# Fitting a nanobody to a DUF4242 domain-containing protein

The target is a DUF4242 domain-containing protein from Ramlibacter algicola.

Target sequence: MPRFVIERDIPHLGQWTPTDLQAASRTSCGVLQAMGPQVQWVHSYVTGDKMYCVYQAADEELVREHARRGGFPANAVNRILSVIDPTTAETQPA

Starting nanobody, numbered sequentially along the chain: QVQLQESGGGLVQPGGSLRLSCIASGRTGSIVQMGWFRQVPGKERTFVSGILLRIDITYYVNSVKGRFTISRDRAKNTVYLQMNSLKPEDTAVYYCAADVSEDSGPYWGQGTQVTVSS

All structures and outcomes here are computed, so each change in binding is a prediction rather than a measurement.

## CDR3 and the target's R64–N75 stretch

The first candidate carries S101G and S104D in the binder's CDR3 loop and ranks level with the starting design, which remains the baseline. G101 trades packing on target R68 for backbone hydrogen bonds with target A74 and N75. Binder positions 102 and 104 lose their bonds to target R64 and N75, so gains and losses may cancel.

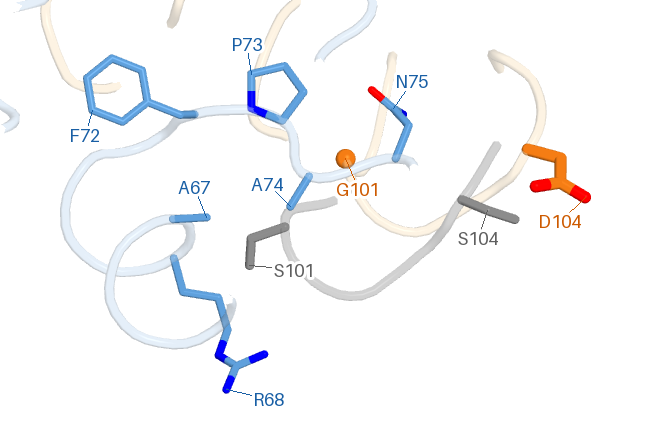
S101G and S104D near target R68, A74 and N75, with old side chains gray, new ones orange and target residues blue. Each close-up shows one of several predicted models, with close polar atoms joined by dashes; the description keeps to bonds found in a majority of the models.

Pairing S101V with E102Q ranks lower. V101 adds packing on target A67, but Q102 only grazes target R64 and R68, where the glutamate made a backbone hydrogen bond and packed, respectively. Removing a negative charge beside these arginines may contribute.

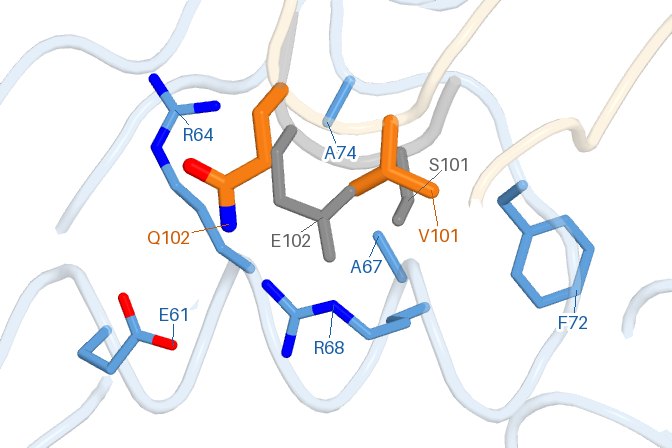
S101V and E102Q beside target R64, A67 and R68.

On its own, S101I also ranks lower. Isoleucine reaches target A67 as well as R68, but binder E102 and S104 lose their backbone bonds to target R64 and N75. In this version of the loop, the extra packing apparently fails to repay that loss.

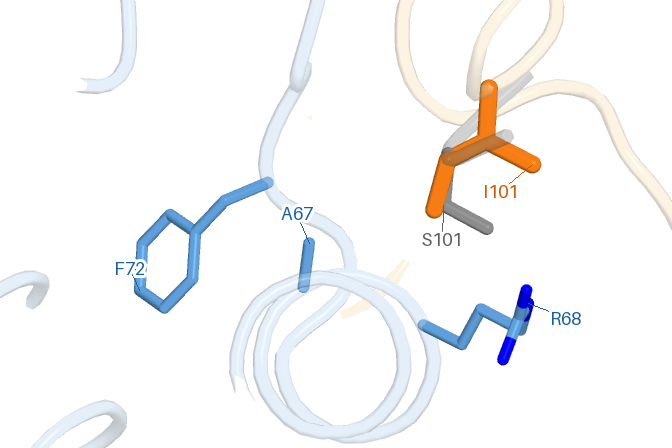
S101I beside target A67, R68 and F72.

## CDR2 around target W16 and G70

The CDR2 replacements L52F and Y59H together rank far lower. In the baseline, both binder positions rest against target W16, and Y59 also meets target I10 and P11. The candidate has no reliable modelled placement, so contacts cannot explain the drop.

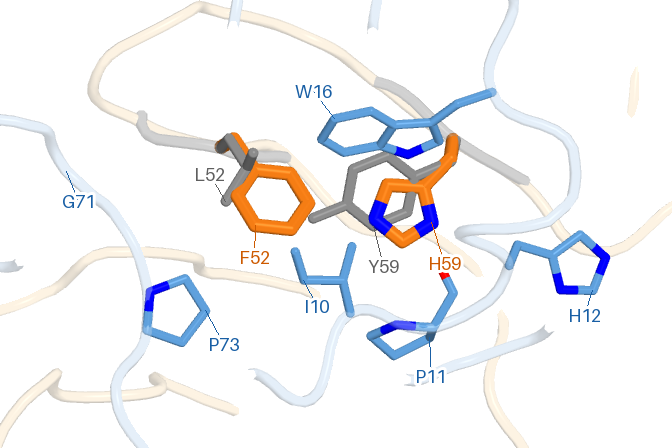
L52F and Y59H laid onto the baseline pose, near target I10, P11 and W16.

With L52E and Y59F, the design again ranks far lower and cannot be placed with confidence. A carboxylate may be unwelcome where leucine lay against target W16, but its effect cannot be separated from the loss of the tyrosine hydroxyl.

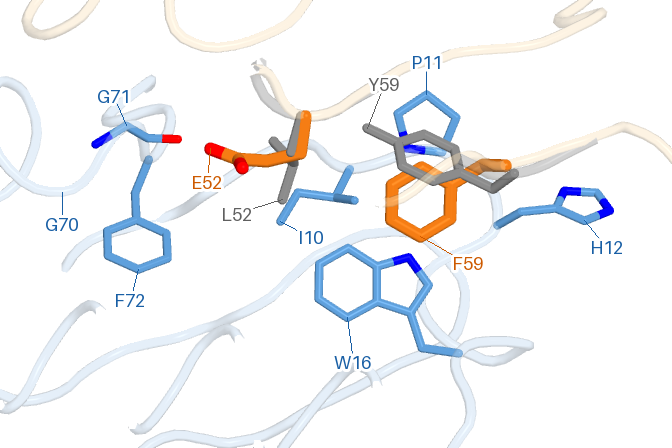
L52E and Y59F laid onto the baseline pose, near target P11, W16 and F72.

Combining R54N in CDR2 with S104Y in CDR3 ranks far lower. Binder R54 lies along target R69, G70 and G71 and hydrogen-bonds to the R69 backbone, whereas the shorter asparagine reaches only G70. Binder Y104 merely brushes target N75, and E102 loses its bond to target R64, so either loop could be responsible.

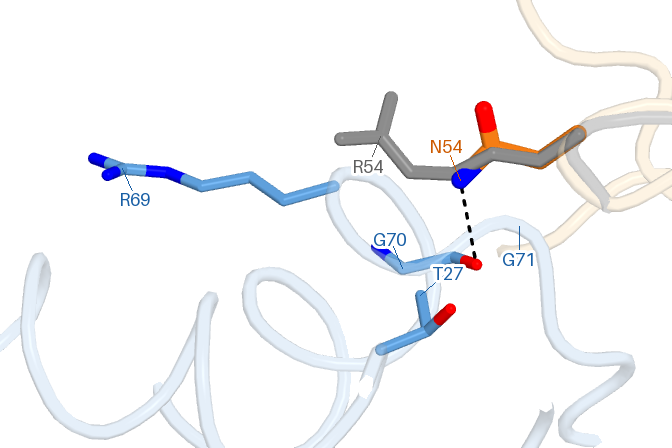
R54N beside target R69, G70 and G71.

The candidate with L52I and I57L ranks lower. Both CDR2 positions keep their partners, and I52 adds target F72. Elsewhere, some contacts form while others lapse, including binder I55 on target A24 and binder E102 on target R64. Even exchanging isomers seems able to shift the wider interface.

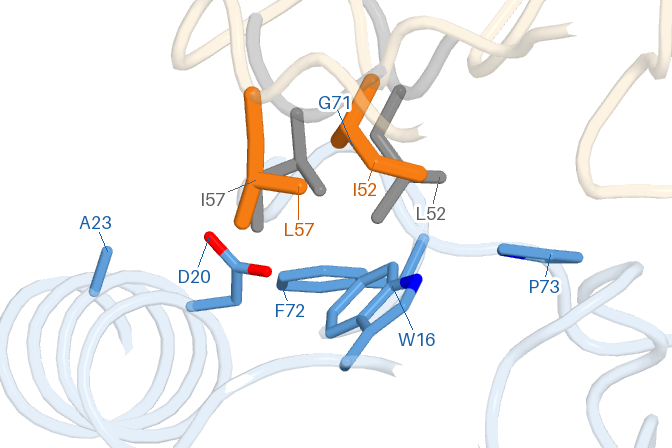
L52I and I57L near target W16, D20 and F72.

## CDR1 and the target's G71–P73 loop

V32Y in CDR1, together with Y59M, ranks far lower. Binder V32 sits against target G71, F72 and P73, where tyrosine may be too large, while methionine removes a ring from beside target W16. Without a dependable pose, both explanations remain conjecture.

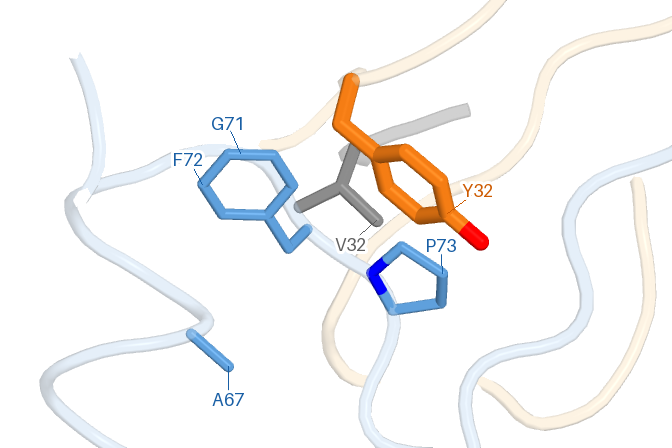
V32Y beside target G71, F72 and P73.

A candidate bearing V32S and the CDR3 replacement D103Y ranks lower. Serine keeps the valine's partners, position 103 stays at the fringe, and binder S101 gains a bond to the target F72 backbone. These contacts do not explain the decline, although serine offers less nonpolar surface.

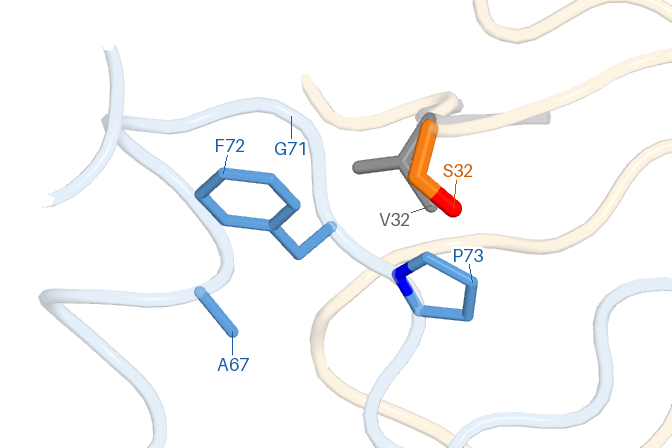
V32S beside target G71, F72 and P73.

V32I with I55W ranks far lower, and its placement is uncertain. Both side chains grow, one facing the target's G71–P73 loop and the other, in CDR2, facing helical target residues A24 and T27. Crowding at either site is plausible.

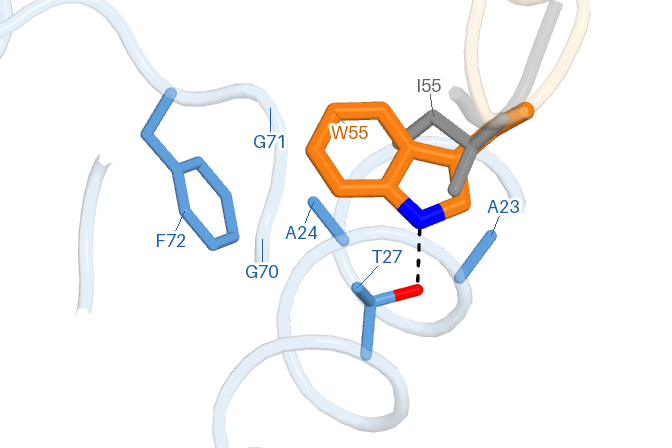
I55W near target A23, A24 and T27.

## Across the CDRs: packing and backbone contacts

I57L combined with S104R ranks higher and becomes the baseline. L57 keeps the packing on target W16 and D20, while R104 gives up the backbone bond to target N75. Binder F37 now meets target P11, and binder S101 bonds to the backbone of target F72 and A74, though some packing on target I10, A24 and R68 disappears. The benefit may be indirect, and neither replacement can be credited alone.

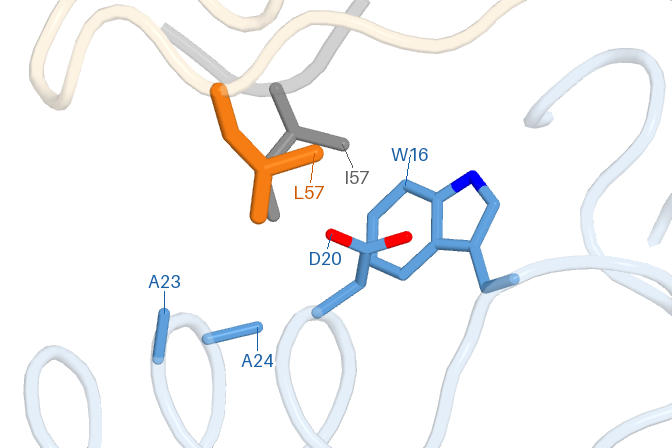
I57L near target W16, D20 and A24.

On this new baseline, Q33R in CDR1 ranks far lower. Glutamine hydrogen-bonds to the backbone of target D9, a strand residue. The longer, charged arginine may be unable to match that geometry, but no trustworthy pose is available to check.

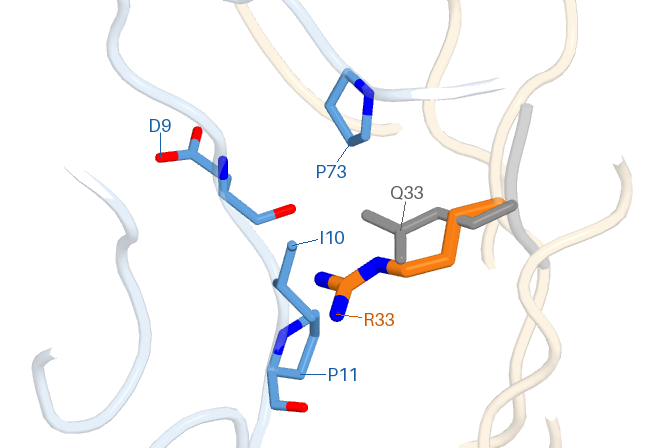
Q33R laid onto the baseline pose, near target D9, P11 and P73.

R54P likewise ranks far lower. Proline still touches target G70 and G71 but cannot donate the hydrogen bond to the target R69 backbone. That bond at the end of a helix probably matters, although proline may also strain CDR2.

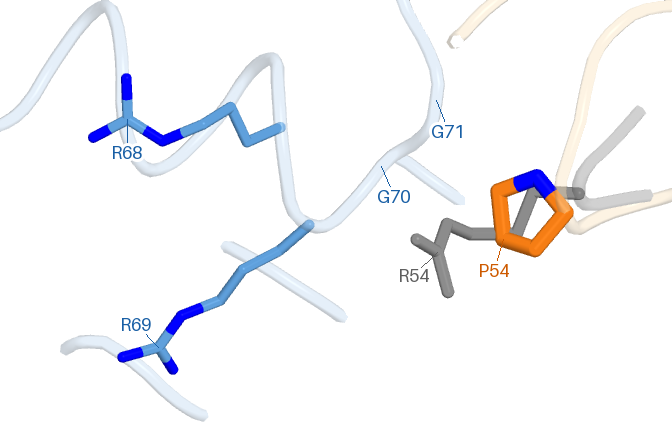
R54P beside target R69, G70 and G71.

With Y59W, the design ranks higher, and the replacement joins the baseline. Tyrosine at this stage touches target H12 and W16. Tryptophan keeps both, reaches target I10 and hydrogen-bonds to the target P11 backbone. Its broad ring and NH donor appear to suit a patch that mixes nonpolar side chains with exposed backbone.

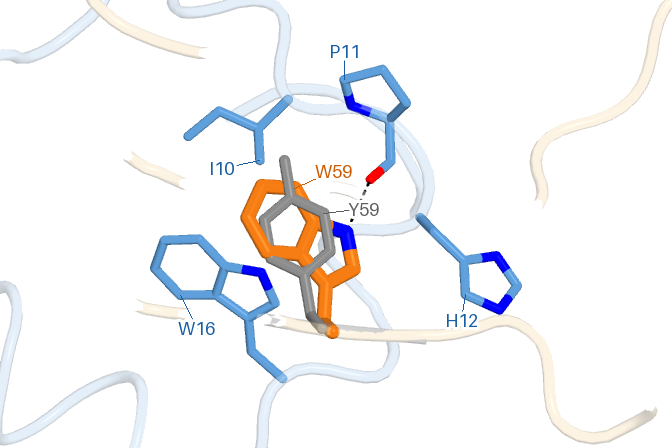
Y59W among target I10, P11, H12 and W16.

Together, L52I and R54I rank far lower. I52 again adds target F72, but I54 loses the bond to target R69 and the packing on G71. CDR3 also loses contacts, including a salt bridge that binder R104 makes with target E7 in the baseline. The other candidates altered at position 54 suggest that losing arginine is the main cost.

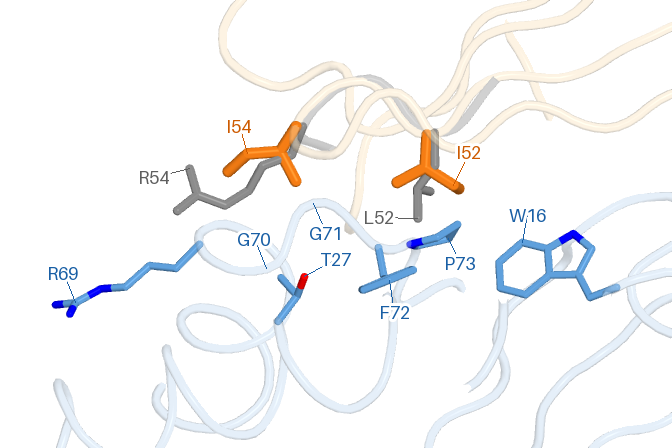
L52I and R54I near target W16, R69, G70 and F72.

The CDR3 pair D99Q and S101I ranks higher and is kept. Binder D99 has no lasting contact, whereas Q99 rests on target P73 and hydrogen-bonds to N75. I101 gives up most of the serine's hydrogen bonding, but keeps a backbone bond to target A74 and packs against A67 and R68. Binder E102 gains a salt bridge to target R64. Since S101I alone ranks lower on the starting design, the gain may come from Q99 or from the altered surroundings of I101.

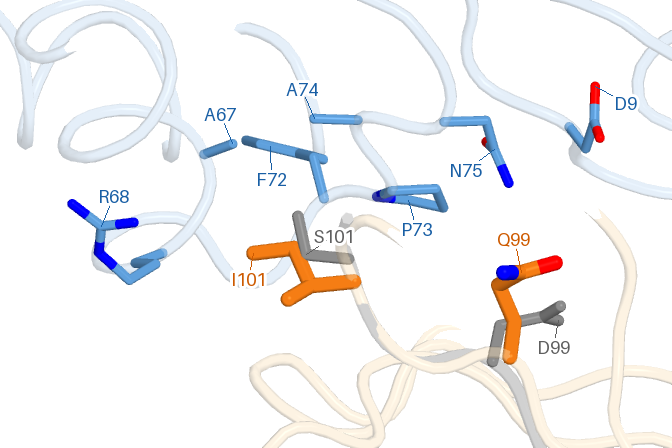
D99Q and S101I near target A67, R68, P73, A74 and N75.

## The whole interface

The best design carries I57L, Y59W, D99Q, S101I and S104R. It ranks far higher than the start, and its interface is predicted with confidence.

Final sequence: QVQLQESGGGLVQPGGSLRLSCIASGRTGSIVQMGWFRQVPGKERTFVSGILLRIDLTWYVNSVKGRFTISRDRAKNTVYLQMNSLKPEDTAVYYCAAQVIEDRGPYWGQGTQVTVSS

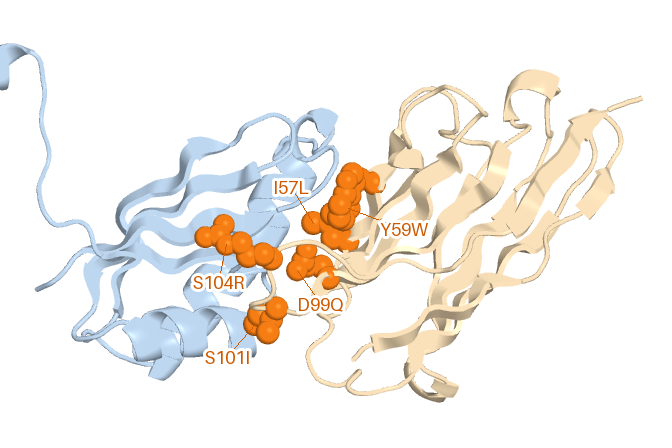
The final complex, with the target pale blue, the binder pale orange and side chains that differ from the start as orange spheres.

The predictions favor a hydrophobic cluster around target W16, formed by binder L52, L57 and W59, with framework F37, F47 and V61 covering target P11 and H12. Tryptophan at 59 is the only replacement shown to help by itself.

They also favor side chains that hydrogen-bond to the target's backbone: glutamine at binder position 33 for target D9, and arginine at 54 for target R69. Aliphatic V32 and I55 suit the surfaces at target P73 and T27, respectively.

In CDR3, the favored residues come as a combination: a neutral amide at 99 for target N75, isoleucine at 101 against target A67 and R68, an acid at 102 for target R64 and R68, and arginine at 104 for target E7.

The predictions argue against giving up Q33 or R54. They also disfavor replacing L52, V32 or E102, enlarging I55 or shrinking position 59, although that evidence comes only from paired replacements.